User: How can a small helical protein cover a site where hydrophobic side chains lie among arginines, on a sheet bordered by loops? The target is a DUF3000 domain-containing protein from Micrococcaceae, and the binder is a 65-residue minibinder.

Target: MRLRLGNVNREQQQKPVPQAFRRALEELSRAKVRQELRIAEIPAPLRLAPYALALSGEVEQHSRSLHGQYGQEFAKTPLLEEHHSLATGRFVLLYDPASQDLWNGTFRVVTYIRARMEEDMGQDTMLSSVAWSWFEDALRGRQAGYHSAGGTATRVISESFGQMATDETSVDIELRVSWSPATEDLGAHLSAWADMVCTFAGLPPLPEGVEQLPLRRLS

Starting binder: MSKKARELFELIEELKNSKDPLERLALAIMIESDNYQYSSNSKVSELITKEELEEAKKAYEKVPK

In silico complex, binder last:
């Protein structure tokens, strides 16, 4: 029986960080992200790879109101209510120098995005493919080269019945995807991820010349 | 090749009962991604049942924000 599994010393959690992962974290900290997206570091998964970072992202409703120029059938926000997120996301970066064959690389990005859509979107059979194109366009728009991407886009339709039916119909879209970065600039991947979460939230593209802030204190 | 598949199998068996919903979700997502990429060599998807995969994907939906 080899030591790889139960005998990995995780109790102390004091191991040297490889240069490649340290550089990736520095590039993430410098990533320019849209200010509508609030990002925070969260506890990373401990056992998927020797090194990991996990981030949460949220686009809150009261800081953004609209979808007017995008196409109202598709991008309308729900009615404004207390503490409603327009979109939430998770960004997990994994580094494993031993996973070249499995990931076709040593880094893997895993993401989960969920957003509330207009209720008539549940009738649109193309919603899932549009969501997938939003993922691909965001990476291309930041020149975040990638390969080995795969995942799902899921429509979640909730209907209520009886006297409350008109107030509780909702459609959510969920994107679950992972990919292998093809470039060393992992900051571009985080910036693209922020763009895609904002697109899922129904925000318009940034006007030209609008500055984005670097992601600080990401350690 | 069987060495890496055996290691992945052991990891999957440990992780599908993980108490960390993000860990289970991320595992499920990576398995689906590898399955699409390795369709001619899709041994990774054979290491977890469809029911277990869906359960892992849904476990995260119950995590408080």
């Amino acid at each position: 029986m080899r030591l790889r599994l139960g005998n990995v010393n995780r109790e102390q959690q004091q191991k040297p960080v490889p240069q490649a992962f340290r550089r990736a974290l520095e590039e993430l900290s410098r990533a320019k992200v849209r200010q509508e997206l609030r990002i925070a570091e969260i506890p990373a998964p401990l056992r998927l790879a020797p090194y990991a970072l996990a981030l949460s992202g949220e686009v809150e409703q009261h800081s953004r109101s609209l979808h007017g120029q995008y196409g109202q059938e598709f991008a309308k926000t729900p009615l404004l209510e207390e503490h409603h997120s327009l979109a939430t996301g998770r960004f997990v970066l994994l580094y494993d120098p031993a996973s070249q064959d499995l990931w076709n690389g040593t880094f893997r990005v895993v993401t989960y995005i969920r957003a509330r859509m207009e209720e008539d979107m549940g009738q649109d059979t193309m919603l899932s493919s549009v969501a997938w194109s939003w993922f691909e366009d965001a990476l291309r728009g930041r020149q975040a080269g990638y390969h080995s991407a795969g995942g799902t886009a899921t429509r979640v339709i909730s209907e209520s019945f009886g006297q409350m039916a008109t107030d509780e119909t909702s459609v959510d879209i969920e994107l679950r995807v992972s990919w292998s970065p093809a470039t060393e600039d992992l900051g571009a991947h985080l910036s693209a991820w922020a763009d895609m979460v904002c697109t899922f939230a129904g925000l318009p593209p940034l006007p030209e010349g609008v500055e984005q802030l670097p992601l600080r204190r990401l350690s | 090749m069987s060495k890496k598949a055996r290691e992945l199998f052991e990891l999957i068996e440990e992780l599908k009962n993980s108490k960390d919903p993000l860990e289970r979700l991320a595992l499920a997502i990576m398995i689906e991604s590898d399955n699409y990429q390795y369709s001619s060599n899709s041994k990774v998807s054979e290491l977890i049942t469809k029911e277990e995969l869906e359960e892992a994907k849904k476990a995260y939906e119950k995590v408080p924000k």

Model: It has to bury nonpolar surface without stranding the neighbouring charges. Binder helix 2 lies across the sheet, with helices 1 and 4 touching the margins. All structures and binding outcomes here come from computation, not measurement. Each round makes substitutions in the best binder so far, called the template.

User: Does Ser18→Asn/Met30→Glu compromise binding relative to the starting template?

Model: Yes, predicted binding suffers badly, and no reliable pose emerges. Binder Ser18, in a loop, only grazes target Arg47, but Met30 on helix 2 rests against target Leu48, Leu94 and Val110. Burying a carboxylate there is probably the larger cost.

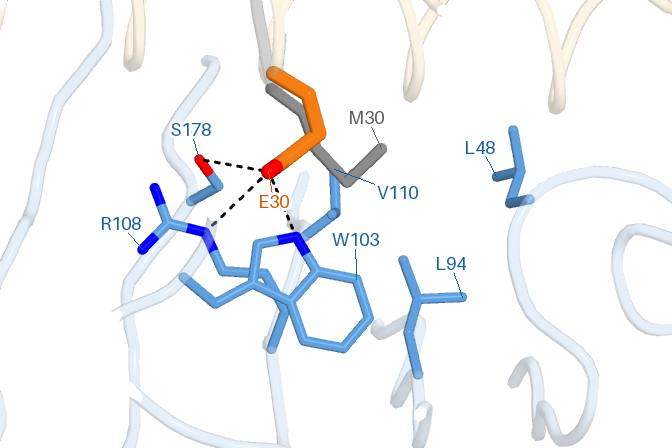
Met30→Glu, with the old side chain gray, the new one orange, and target residues including Leu48, Leu94 and Val110 blue. These views use one predicted model apiece and draw its polar contacts as dashes; the description keeps to bonds found in a majority of the models.

User: Does Ala26→Leu/Ile29→Gln/Asp34→Lys improve complementarity with the target?

Model: No, modelled binding worsens greatly, leaving the placement uncertain. On the template's helix 2, Ala26 meets target Val110, Ile29 covers target Val110, Arg176 and Val177, and Asp34 skims target Leu102 and Arg108. Crowding, lost hydrophobic contact and charge repulsion could each contribute.

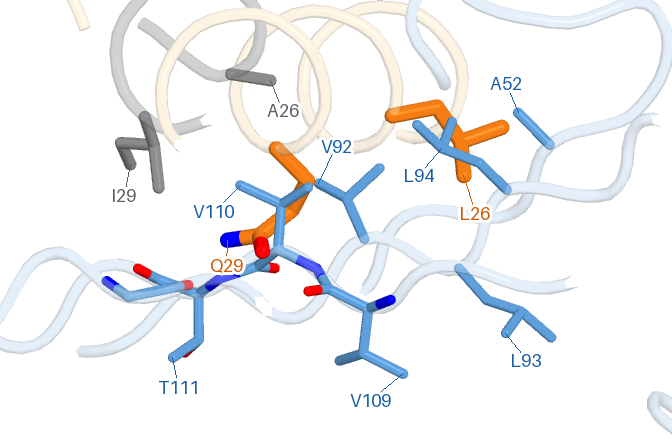
Ile29→Gln and Ala26→Leu laid onto the earlier pose, near target Val92, Leu94, Val110 and Val177.

User: Up, down or flat: how does Ile29→Met/Ser33→Tyr affect binding?

Model: Far down in the prediction, with no dependable complex. Binder Ser33, a turn beyond Ile29, hydrogen-bonds to target Ser178 and the backbone of target Gly150. Tyrosine may not fit so close to the sheet, though losing isoleucine's branched shape could also matter.

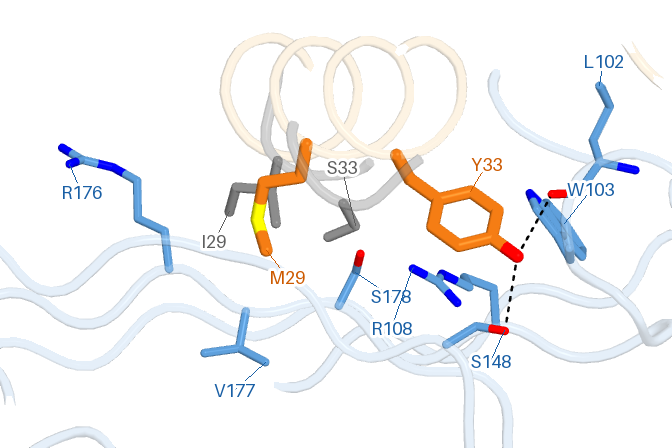
Ile29→Met and Ser33→Tyr beside target Arg108, Arg176, Val177 and Ser178.

User: Would Leu25→Phe/Glu61→Pro tighten or loosen the grip?

Model: It is predicted to loosen it sharply, and the binder finds no convincing position. In the template, Leu25 on helix 2 touches target Tyr112, and Glu61 on helix 4 pairs with target Arg176. Proline removes that salt bridge and may distort the helix, while phenylalanine may crowd the tyrosine.

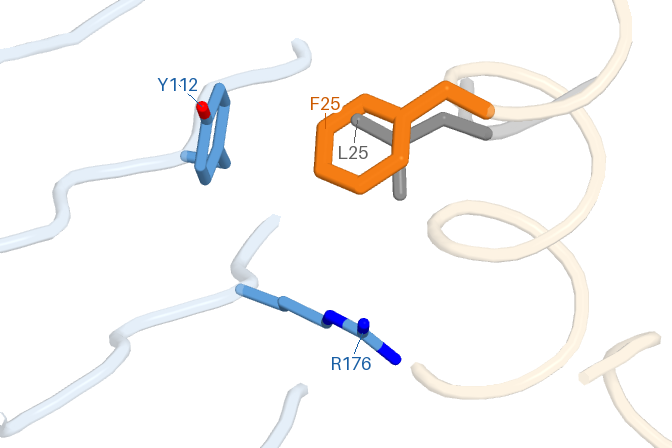
Leu25→Phe beside target Tyr112 and Arg176.

User: Does Asp34→Leu/Lys57→Leu compromise binding?

Model: No, it is a predicted improvement and becomes the template. Binder Leu34 settles against target Leu102 and Arg108, which aspartate hardly reached. On helix 4, Leu57 trades lysine's contact with target Arg176 for packing on target Tyr112 and a backbone hydrogen bond with target Arg90. The pose shifts, bringing binder Lys3 and Glu7 to target Asp101 and drawing binder Leu22 off target Pro45 and Val92. Better nonpolar coverage and less positive charge near the arginines are both plausible causes.

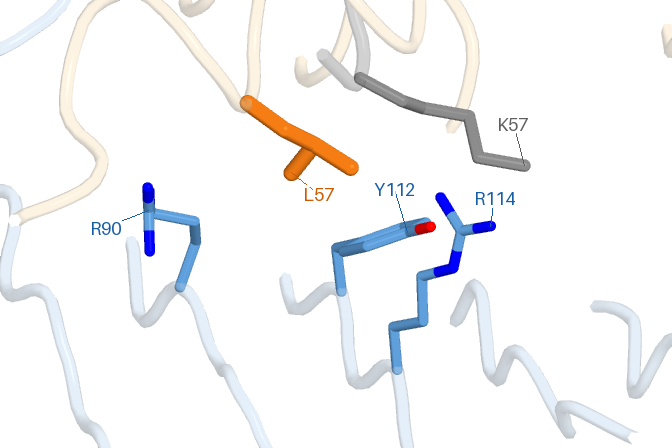
Lys57→Leu near target Arg90, Tyr112 and Arg114, with the old binder laid onto the new pose.

User: Does Ile29→Phe/Leu57→Gln/Lys65→Gln improve the fit?

Model: No, computed binding is much worse, with no trustworthy pose. The template's Ile29 nestles among target Val110, Tyr112, Arg176 and Val177, where a ring may be too bulky. Binder Leu57's contact with target Tyr112 is also at stake, whereas the terminal Lys65 has no regular partner.

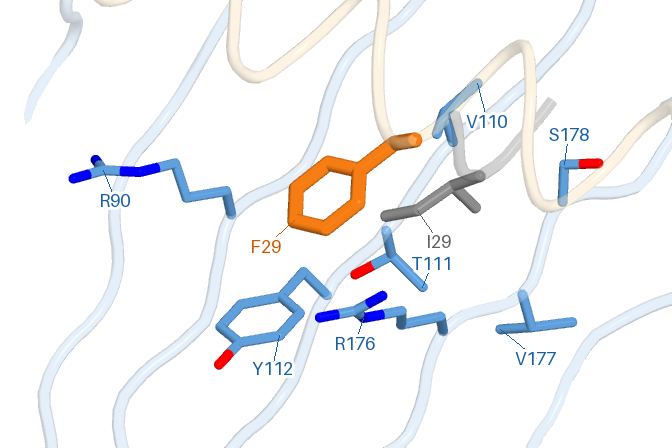
Ile29→Phe among target Val110, Tyr112, Arg176 and Val177.

User: Is binding up, down or flat with Leu22→Trp/Leu27→Tyr?

Model: Down, as modelled. On helix 2, Trp22 keeps target Ile42 and Arg90 and adds Val92, while Tyr27 keeps target Leu48 and hydrogen-bonds to the backbone of target Arg47. However, binder Glu23 loses its own bond to that backbone, and binder Leu8 leaves target Leu102. The rings may displace more useful contacts than they create.

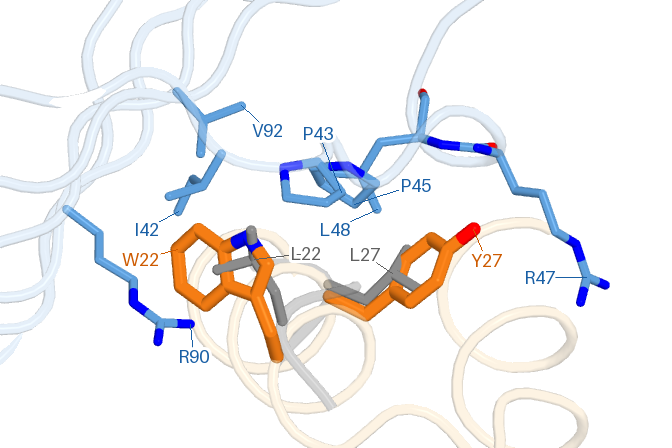
Leu22→Trp and Leu27→Tyr with target Ile42, Arg47, Leu48, Arg90 and Val92.

User: Would Glu14→Asp/Ile48→Thr/Glu54→Leu tighten or loosen the hold?

Model: Loosen it, the prediction says. Salt bridges disappear between Glu14 on helix 1 and target Arg47, and between Glu54 on helix 4 and target Arg114. Aspartate keeps the charge but seems too short, and leucine has no charge to offer. Binder Ile48, in a loop, has only a faint contact with target Arg176 to lose.

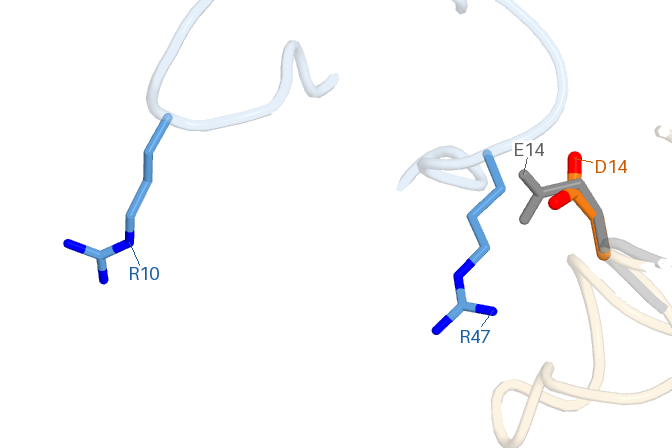
Glu14→Asp with target Arg10 and Arg47.

User: Does Leu25→Phe/Leu34→Ser/Pro64→Ser compromise binding?

Model: Yes, the predicted loss is large. Binder Phe25 and Ser64 both reach target Arg90, but Ser34 gives up leucine's packing on target Leu102 and Arg108. The pose moves, and helix 1 loses contacts with target Asp101. Weaker support along that loop may outweigh the gains, though phenylalanine remains a suspect too.

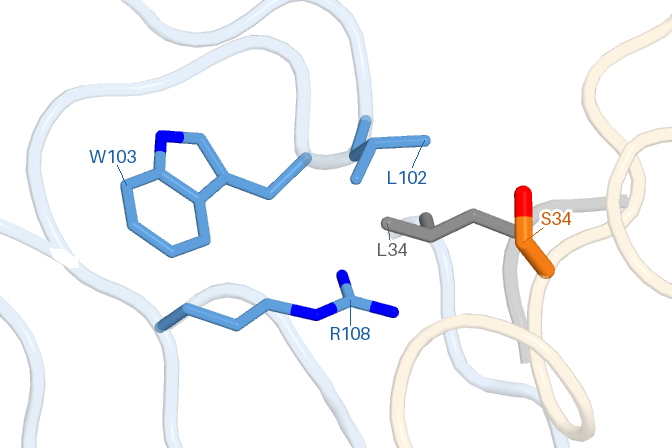
Leu34→Ser beside target Leu102, Trp103 and Arg108.

User: Does Ser18→Thr/Leu57→Val/Lys65→Arg improve complementarity?

Model: Yes, predicted binding improves, and this becomes the template. Binder Val57 lies against target Arg176 instead of Tyr112, while Thr18 and Arg65 merely brush target Arg47 and Arg90, respectively. Binder Glu54 now pairs with target Arg176 and binder Leu11 reaches target Leu102, although binder Glu23 loses its salt bridge to target Arg47. Valine may seat helix 4 better, but this round cannot separate the substitutions.

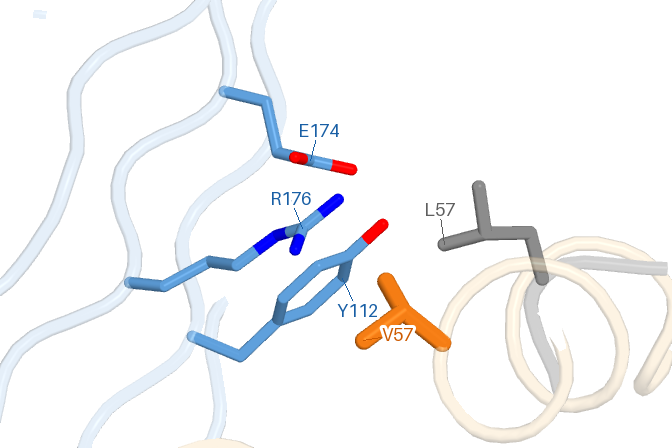
Leu57→Val near target Tyr112, Glu174 and Arg176, with the old binder laid onto the new pose.

User: Up, down or flat for Leu22→Trp/Leu27→Tyr/Gln37→Val?

Model: Predicted binding goes down. Binder Trp22 spreads from target Ile42 onto Pro45, Arg90 and Val92, Tyr27 again bonds to the target's Arg47 backbone, and Val37 on helix 2 meets target Ser148 and Ala149. Meanwhile binder Glu7 and Glu14 lose packing against the target's loops. As before, extra bulk on helix 2 seems to cost contacts elsewhere.

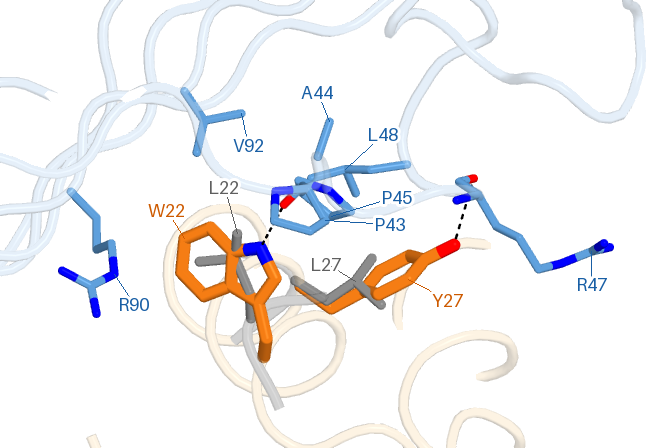
Leu22→Trp and Leu27→Tyr with target Pro43, Pro45, Arg47, Leu48 and Arg90.

User: Would Lys4→Pro/Leu27→Tyr/Val44→Phe tighten or loosen the grip?

Model: It is expected to loosen it. Binder Pro4 still touches target Asp101, but that aspartate loses its salt bridge with binder Lys3 and its backbone hydrogen bond with binder Glu7. Proline may disturb helix 1, or Tyr27, again bonded to target Arg47, may nudge the binder. Position 44, on helix 3, makes no lasting contact either way.

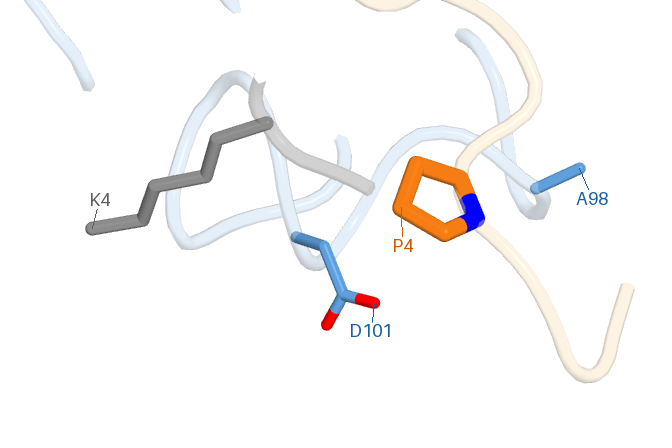
Lys4→Pro near target Ala98 and Asp101, with the old binder laid onto the new pose.

User: Does Leu8→Ser/Ala26→Ser/Met30→Lys compromise binding?

Model: Yes, severely in the model, which yields no credible pose. The template's Leu8 touches target Leu102, its Ala26 touches target Leu48, and its Met30 sits among target Leu94, Trp103 and Val110. All become polar. Together with the earlier glutamate, this suggests that position 30 dislikes either charge, although neither is tested alone.

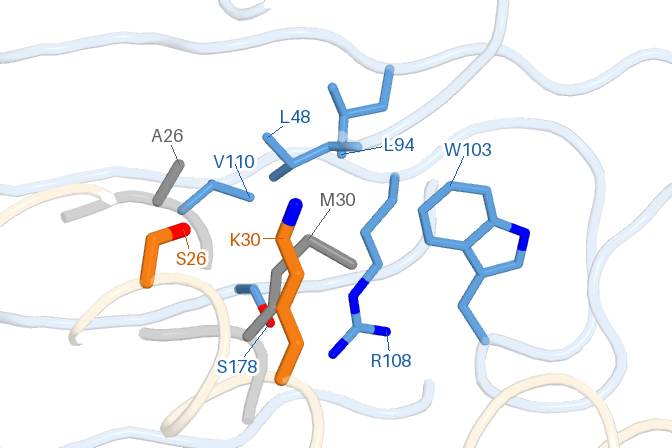
Met30→Lys and Ala26→Ser laid onto the earlier pose, near target Leu48, Leu94, Trp103 and Val110.

User: Does Ala26→Val/Val44→Phe improve the fit at the interface?

Model: No, predicted binding is about unchanged, so the template stays. Binder Val26 keeps target Leu48 and adds Val92 and Val110, while Phe44 stays out of the interface. There appears to be room for a slightly larger nonpolar group at position 26, with no evident reward.

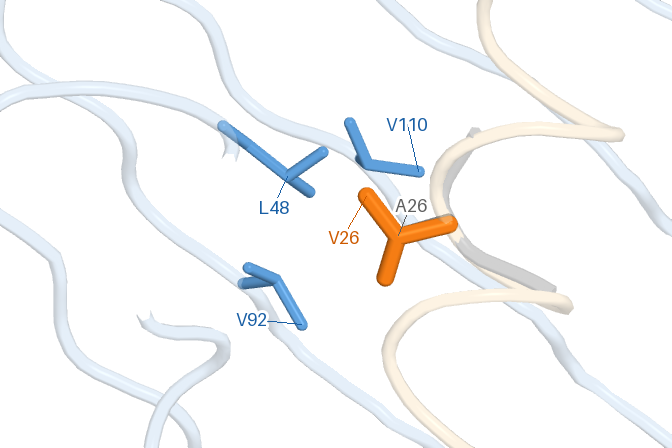
Ala26→Val among target Leu48, Val92 and Val110.

User: Up, down or flat: what does Val44→Phe/Val57→Leu do?

Model: Steeply down, by prediction. Binder Leu57 loses valine's contact with target Arg176 without finding another, and binder Glu7 slips off target Gln100 and Asp101. Phe44 again has no partner and is tolerated in the previous round, so leucine is the likelier cause. Since Leu57 also belongs to an earlier improvement, its effect probably depends on the surrounding sequence and pose.

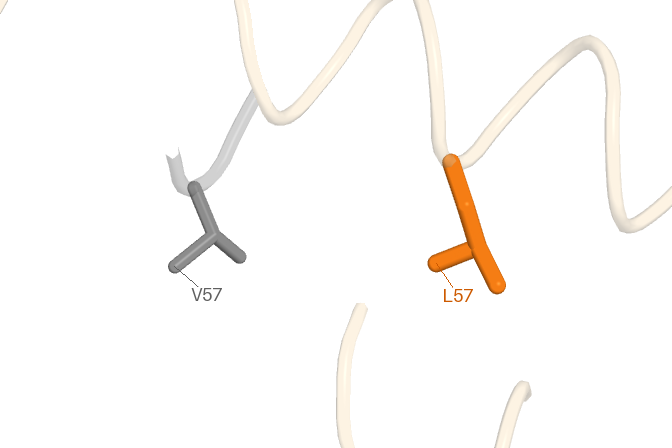
Val57→Leu, with the old binder laid onto the new pose and no target residue near enough to draw.

User: Would Glu13→Lys/Leu34→Ala tighten or loosen the hold?

Model: Neither, likely: computed binding is similar, and the template is kept. Position 13 on helix 1 does not engage the target. Binder Ala34 retains target Leu102 but lets go of Arg108, so a small nonpolar group may suffice. New packing by binder Lys4, Leu22 and Tyr60 may offset the contacts that binder Leu8 and Leu11 lose.

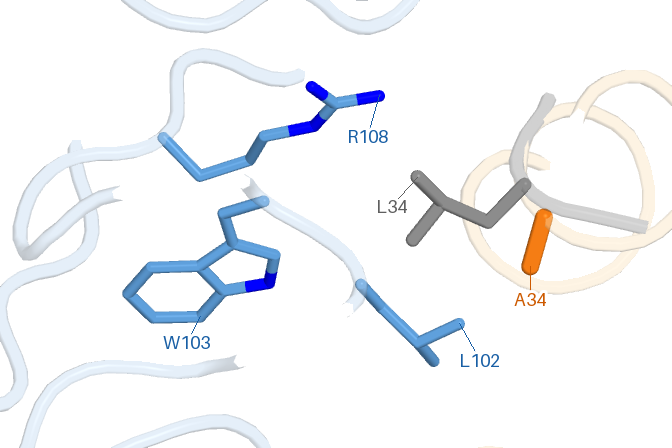
Leu34→Ala beside target Leu102, Trp103 and Arg108.

User: Does Leu22→Asp/Arg65→Gln compromise binding?

Model: Yes, predicted binding falls a long way. Binder Asp22 gains a salt bridge with target Arg90 but abandons target Ile42, and binder Glu23 comes off target Leu48. Gln65 loses only a glancing touch on target Arg90. The new ion pair probably cannot repay the cost of stripping water from a carboxylate in hydrophobic surroundings.

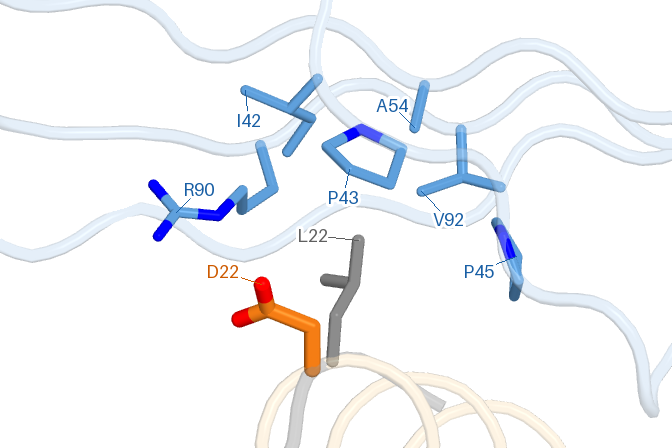
Leu22→Asp among target Ile42, Pro45, Arg90 and Val92.

User: Which design is best overall?

Model: The template from the tenth round, predicted to bind far better than the start. It carries Ser18→Thr/Asp34→Leu/Lys57→Val/Lys65→Arg.

Final binder: MSKKARELFELIEELKNTKDPLERLALAIMIESLNYQYSSNSKVSELITKEELEEAVKAYEKVPR

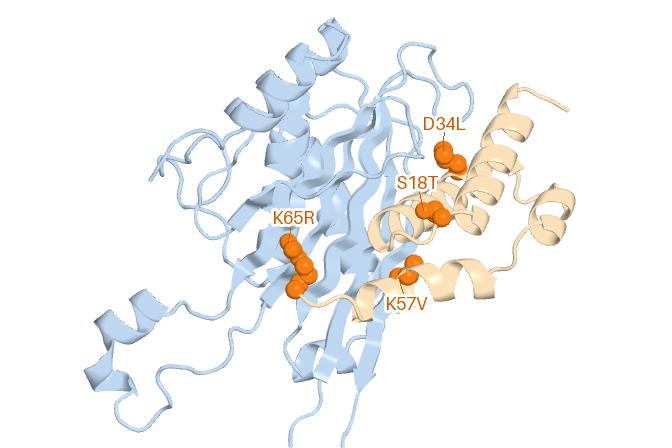
The whole final complex, with the target pale blue, the binder pale orange and the side chains that differ from the start as orange spheres.

User: What does this target want from a binder?

Model: The predictions favor a nonpolar face of moderate bulk on helix 2. Binder Ile29 and Met30 cover the sheet around target Val110, flanked by binder Leu22, Leu25 and Leu27, with alanine or valine at 26 and leucine or alanine at 34. The binder's small Ser33 supplies hydrogen bonds to target Arg108, Gly150 and Ser178.

Around that core, they favor glutamates that reach arginines: binder Glu14 to target Arg47, Glu32 and Glu54 to target Arg176, and Glu61 to target Arg114. Compact Val57 suits helix 4, while binder Lys3, Glu7, Leu8 and Leu11 hold the target loop at Asp101 and Leu102.

Because the substitutions come in groups, the cautions are inferences. The predictions favor avoiding charge at binder positions 22 and 30, aromatic rings at 22, 25, 27, 29 and 33, proline within the contacting helices, and changes that pull helix 1 away from the target's loops.